# Recognizing a strand and a helix: a nanobody against a KTSC domain

A binding site made of a β-strand and a neighbouring helix poses a mixed chemical problem. Its polar groups need hydrogen-bond partners to replace water, while its nonpolar patches need side chains of matching shape. Here the site belonged to a KTSC domain-containing protein from Agrilactobacillus composti, and the binder was a nanobody.

Target sequence: MIQLIELKLLSQSGNIVTYEFIVESEQRGQVQYNFESGQYRVEQQTITKYPTSYLVHLIAKLAEFSNLNQFPNSYTIAWY

Starting nanobody: EVQLVESGGGLVQAGGSLRLSCAASGFTDDPIIMTWYRQAPGKEREWVAAIDEDGHAAYADSVKGRFTISRDNSKNTVYLQMNSLKPEDTAVYYCNVLANISKGIREQYWGQGTQVTVSS

All structures and binding effects described here were computed, and only experiment could confirm them. Numbering runs sequentially along each chain, without an antibody scheme.

At the start, the binder's CDR1 and CDR2 loops and framework Trp47 faced the target helix running from Thr52 past Ala63, while CDR3 lay near the strand around target Tyr40. Each trial mutated the best design so far and was compared with it.

## Trial 1: G104Y/R106T/Q108F

In CDR3, Gly104 grazed target Gln44, Arg106 packed against Gln44 and Thr48, and Gln108 lay on Gln39 and Tyr40. Predicted affinity was far lower after these mutations. No reliable binding geometry emerged, and no single change could be blamed.

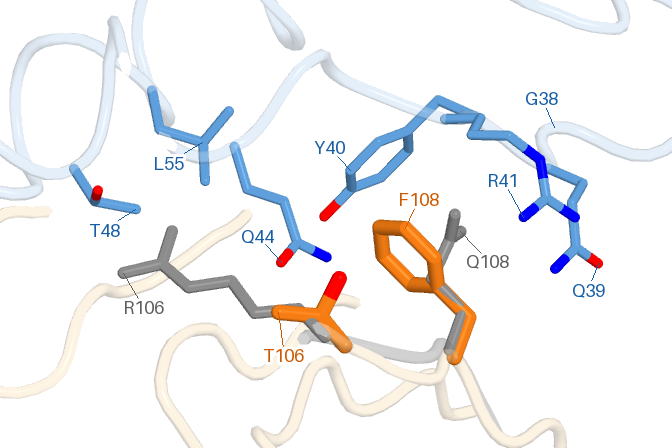
Q108F and R106T are overlaid on the earlier pose near target Gln39, Tyr40 and Gln44, with old side chains gray, new ones orange and target residues blue. Each close-up shows one of several predicted models, with close polar atoms joined by dashes; some don't hold up in repeat predictions, and the text doesn't count them.

## Trial 2: D52E

Asp52 in CDR2 hydrogen-bonded to target Thr52 and the Ser53 backbone and touched Val56. Lengthening it to glutamate was predicted to impair binding severely, leaving the pose uncertain. Since the charge was unchanged, the extra methylene probably displaced the carboxylate from its partners on the helix.

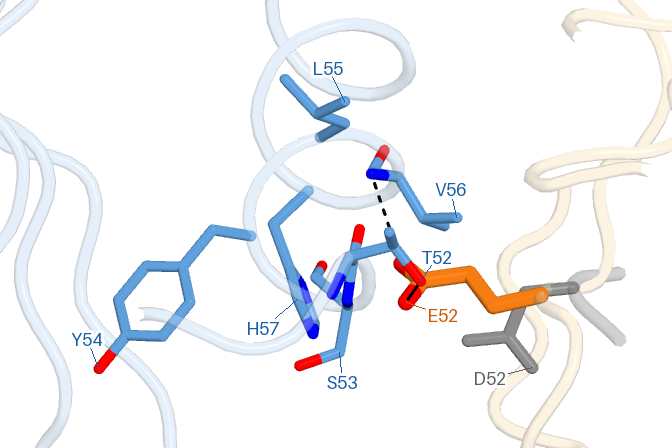
D52E is shown beside target Thr52, Ser53 and Val56.

## Trial 3: A58S

Ala58 in CDR2 only brushed target Val56 and Ala60. With serine there, the predicted effect was negative. No dependable pose showed why, though a hydroxyl may be costly to desolvate beside these nonpolar residues.

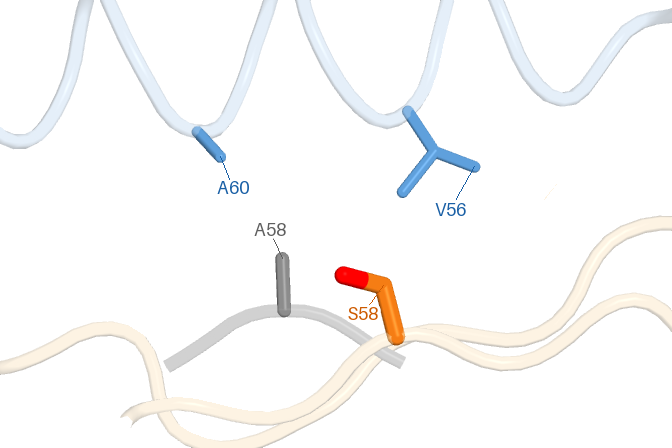
A58S is shown with target Val56 and Ala60.

## Trial 4: Q108A

Gln108 in CDR3 rested on target Gln39 and Tyr40 and hydrogen-bonded to the Tyr40 backbone. Trimming it to alanine was predicted to stabilize the complex greatly, and this became the best design so far.

Ala108 still touched Tyr40, but its own backbone now bonded to Gln39 and to the Tyr40 backbone. The smaller side chain probably let CDR3 settle against the strand, main chain to main chain. Elsewhere, binder Ile33 gained contact with target Thr52 and Ile59, while binder Tyr37 lost Gly38.

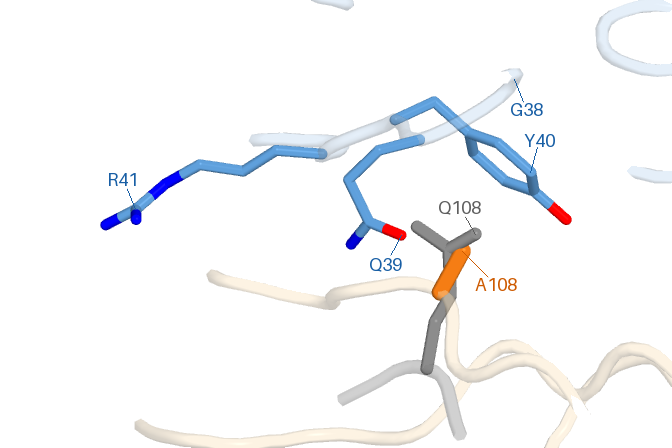
Q108A is shown against target Gly38, Gln39, Tyr40 and Arg41.

## Trial 5: I32T/A50Y/A58G

Ile32 in CDR1 packed on target Thr52, while Ala50 and Ala58 in CDR2 skimmed Val56. Predicted binding was much weaker for the mutant. Tyr50 reached target Ser53 and Val56, but Thr32 and Gly58 held no lasting contact, and binder Ile33 lost Leu55 and Ile59. The new ring apparently did not compensate for the packing lost along the helix.

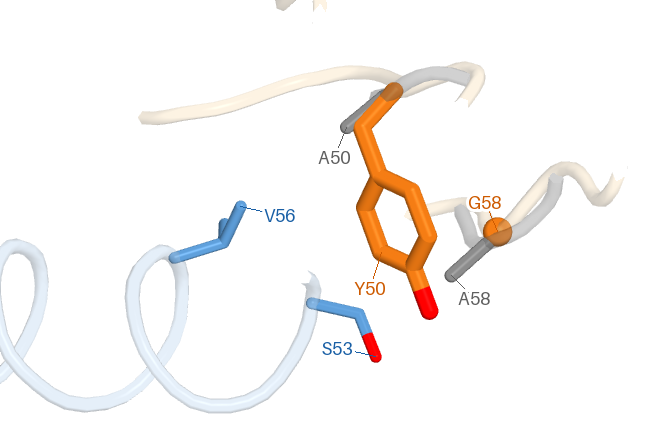
A50Y and A58G are shown near target Ser53 and Val56, with the old binder overlaid on the new pose.

## Trial 6: I32L/I51F/E107D

Binder Ile32 touched target Thr52, Ile51 lay at the edge of Val56, and Glu107 in CDR3 formed a salt bridge with Arg41. Together, the mutations were predicted to destabilize the complex badly. No credible pose resulted. Aspartate may have been too short for the salt bridge, but that change was not tested alone.

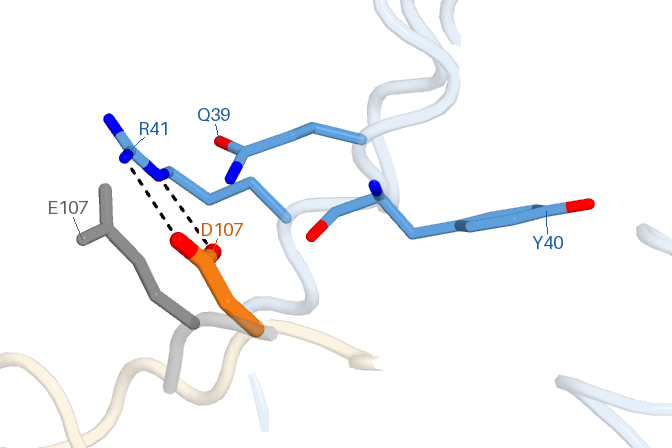
E107D is shown near target Gln39, Tyr40 and Arg41.

## Trial 7: I33F/I51S/D54Y

Ile33 in CDR1 nestled among target Thr52, Leu55, Val56 and Ile59, whereas Ile51 and Asp54 in CDR2 hardly met the helix. The predicted effect was strongly negative. The pose shifted, Phe33 missed Ile59, and binder Ile32 lost Thr52, while Ser51 and Tyr54 offered little contact. A rigid ring may have fitted this aliphatic patch poorly.

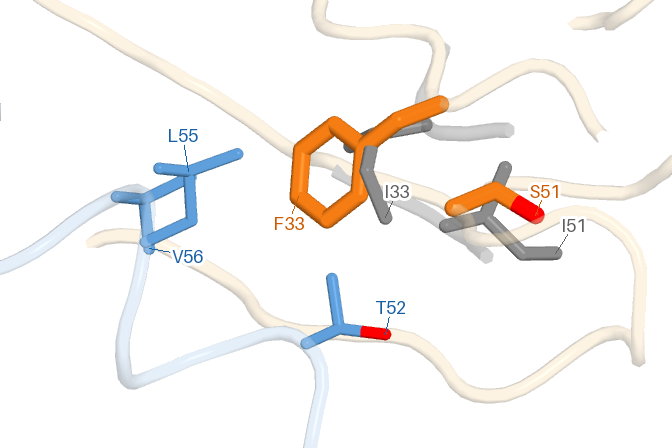
I33F and I51S are shown near target Thr52, Leu55 and Val56, with the old binder overlaid on the new pose.

## Trial 8: I33E/D54E/L98M

Binder Ile33 covered the helix's nonpolar patch, Asp54 grazed target Thr52, and Leu98 in CDR3 packed against Tyr40 and Val42. Predicted affinity was much lower, and the binder could not be placed reliably. Burying a carboxylate beside target Leu55 and Val56 was a plausible cause, though not an isolated one.

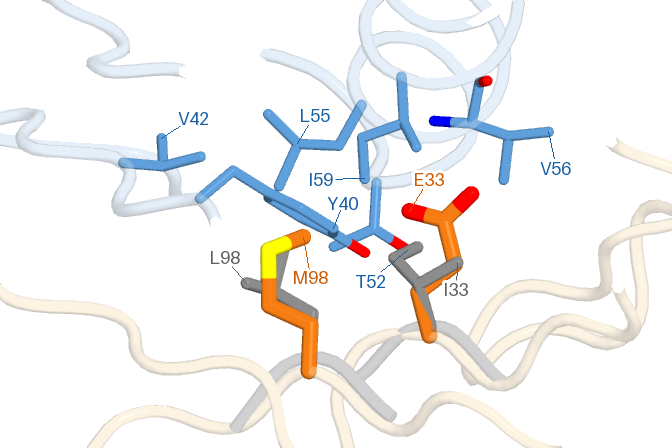
I33E and L98M are overlaid on the earlier pose near target Tyr40, Val42, Leu55 and Val56.

## Trial 9: I33L

This mutation exchanged binder Ile33, which touched target Thr52, Leu55, Val56 and Ile59, for its isomer. Predicted binding was weaker. Leu33 kept Val56 and Ile59 but lost Thr52 and Leu55. With size and hydrophobicity essentially unchanged, isoleucine's branch close to the backbone seemed to be what suited this surface.

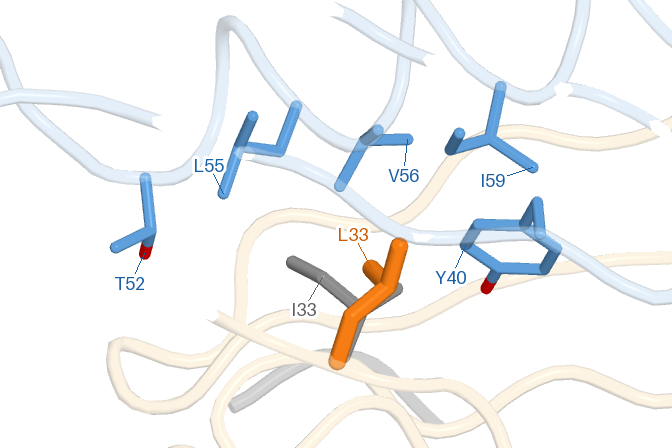
I33L is shown among target Thr52, Leu55, Val56 and Ile59.

## Trial 10: I32H/D54Y/L98F

Binder Ile32 rested on target Thr52, Asp54 barely reached it, and Leu98 lay against Tyr40 and Val42. Placing rings at these positions was predicted to impair binding greatly. Crowding was possible, but without a trustworthy pose the cause remained open.

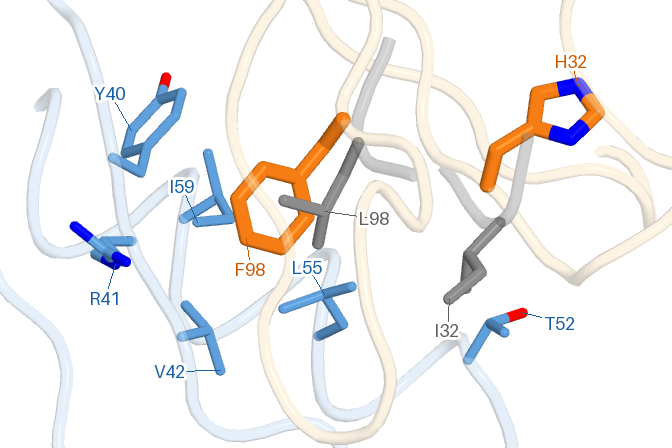
L98F and I32H are shown near target Tyr40, Val42 and Thr52.

## Trial 11: D52Q/G104N/E107Y

Binder Asp52 bonded to target Thr52 and Ser53, Gly104 paired its backbone with that of Gln44, and Glu107 formed the salt bridge to Arg41. The mutant's predicted affinity was far lower, and its pose was unresolved. Losing the salt bridge or glycine's flexibility could have contributed, as could a longer side chain at position 52.

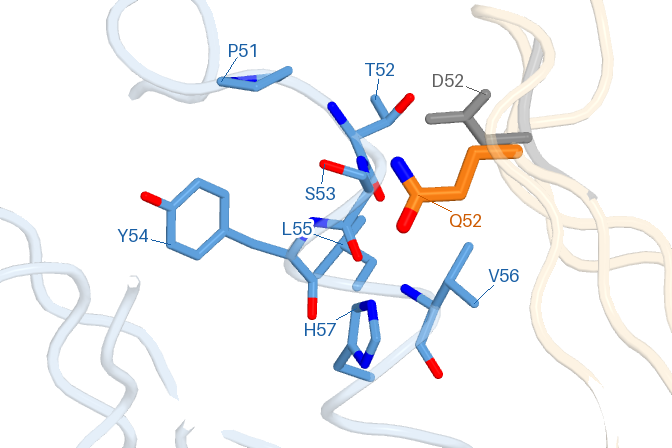
D52Q is overlaid on the earlier pose beside target Thr52, Ser53 and Val56.

## Trial 12: N96V

Asn96 in CDR3 both touched and hydrogen-bonded to target Tyr40. Valine in its place was predicted to destabilize the complex. Val96 scarcely reached Tyr40, and its side chain could not hydrogen-bond, which suggested that this tyrosine favored a polar partner here.

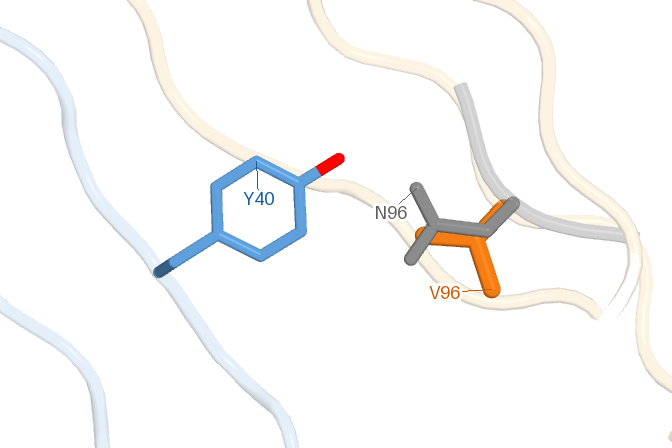
N96V is shown beside target Tyr40.

## Trial 13: R106I

Arg106 in CDR3 now paired its backbone with that of target Val42, hydrogen-bonded to Gln44 and packed on Leu55. Isoleucine was predicted to impair binding. The backbone pairing survived, but the Gln44 and Leu55 contacts did not, and binder Asn96 lost Tyr40. Arginine's long chain and polar tip probably spanned a gap that isoleucine could not.

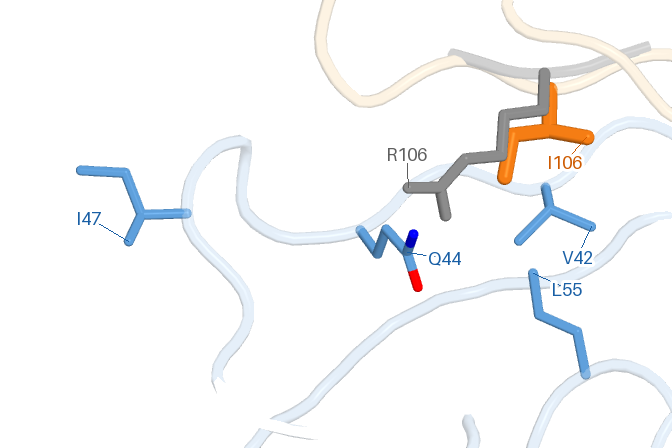
R106I is shown with target Val42, Gln44 and Leu55.

## Trial 14: I51L/L98R/R106K

Binder Ile51 brushed target Val56, Leu98 packed on Tyr40 and Val42, and Arg106 linked Val42, Gln44 and Leu55. Predicted binding was far weaker. No convincing pose was available to explain it, although Arg98 would have brought a charge into a largely nonpolar contact.

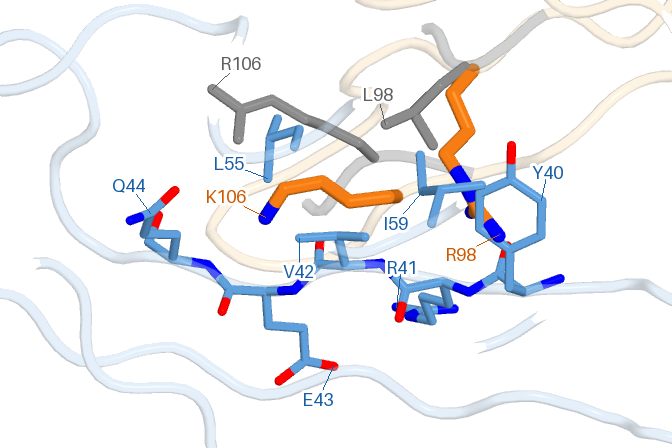
R106K and L98R are overlaid on the earlier pose near target Tyr40, Val42, Gln44 and Leu55.

## Trial 15: I33F/D52E/A108P

Binder Ile33 and Asp52 held the helix around target Thr52, while Ala108 bonded through its backbone to Gln39 and Tyr40. The predicted effect was large and negative, with no well-defined pose. D52E had already been unfavorable alone, and proline, lacking a backbone NH, may also have disrupted the strand pairing.

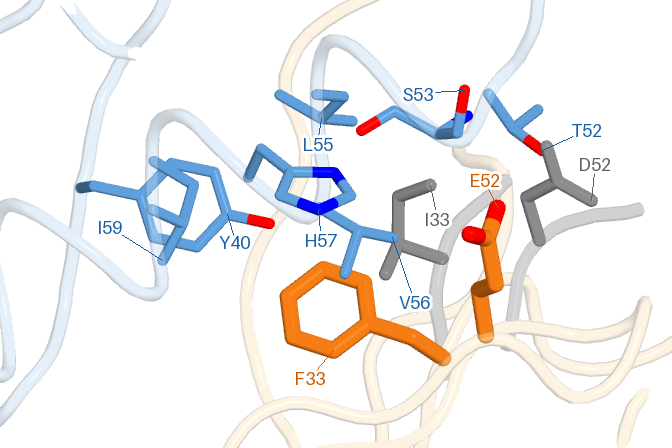
I33F and D52E are shown near target Thr52, Ser53, Leu55 and Val56.

## Trial 16: E53D/H56Y/A58L

In CDR2, Glu53 grazed target Thr52, His56 packed on Ser53 and Val56 and hydrogen-bonded to His57, and Ala58 skimmed Val56 and His57. These mutations were predicted to improve binding and were carried forward together.

Asp53 hydrogen-bonded to Thr52. Tyr56 kept the histidine's interactions and also packed on His57, while Leu58 lay firmly against Val56 and His57. Fuller coverage of the helix probably outweighed binder Ile33's loss of Thr52 and Ile59, though no mutation could be credited individually.

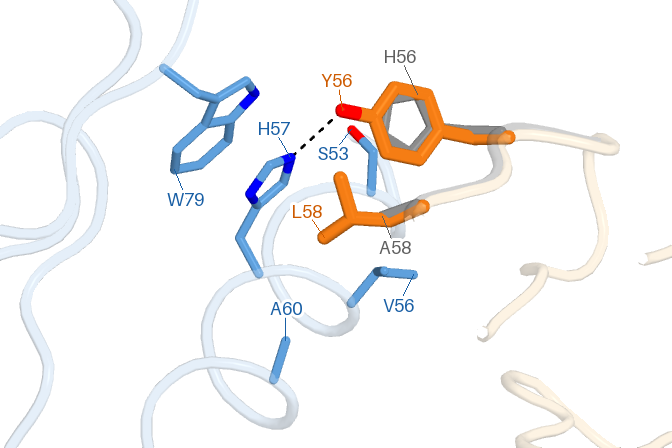
H56Y and A58L are shown against target Ser53, Val56 and His57.

## Trial 17: D54N/Y56N/L58D

Binder Asp54 barely met target Thr52, while Tyr56 and Leu58 covered Val56 and His57. After these mutations, predicted affinity was much lower. Asn54 made no stable contact, Asn56 only brushed Thr52, and Asp58 touched Ser53 instead. The smaller polar side chains probably left too much of the helix uncovered.

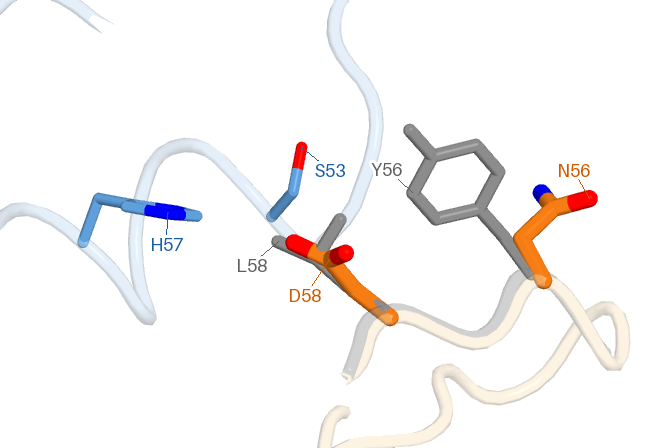
Y56N and L58D are shown near target Ser53 and His57, with the old binder overlaid on the new pose.

## The resulting design

The best design overall carried E53D/H56Y/A58L/Q108A. Its interface was modelled with confidence, and its predicted binding was far stronger than that of the starting nanobody.

Final nanobody: EVQLVESGGGLVQAGGSLRLSCAASGFTDDPIIMTWYRQAPGKEREWVAAIDDDGYALYADSVKGRFTISRDNSKNTVYLQMNSLKPEDTAVYYCNVLANISKGIREAYWGQGTQVTVSS

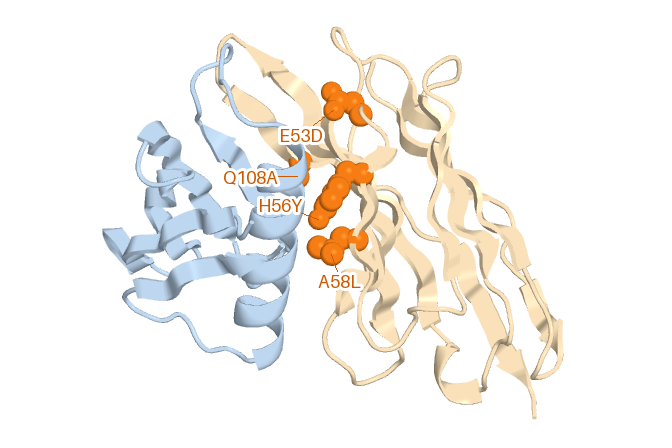
The whole final complex is shown with the target pale blue, the binder pale orange and the side chains that differ from the start as orange spheres.

## What this target wants from a binder

Along the target's strand, the predictions favored a CDR3 that paired its backbone with Tyr40, Val42 and Gln44, helped by a small alanine at binder position 108. They favored polar Asn96 beside target Tyr40 and long Arg106 reaching Leu55. Binder Leu98 on Tyr40 and Val42, and Glu107 opposite Arg41, also carried the interface, though neither was varied alone.

On the helix, the predictions favored β-branched Ile33 against target Leu55 and Val56, and short Asp52 bonding to Thr52 and Ser53. As a set, Asp53, aromatic Tyr56 and aliphatic Leu58 extended that hold from target Thr52 to His57, while framework Trp47 covered Ala60 and Ala63.

The predictions argued against lengthening binder position 52, reshaping 33, placing a small polar residue at 58, or making 96 or 106 purely aliphatic. Less certainly, they disfavored charges at 33 and 98, and a bulky ring or proline at 108.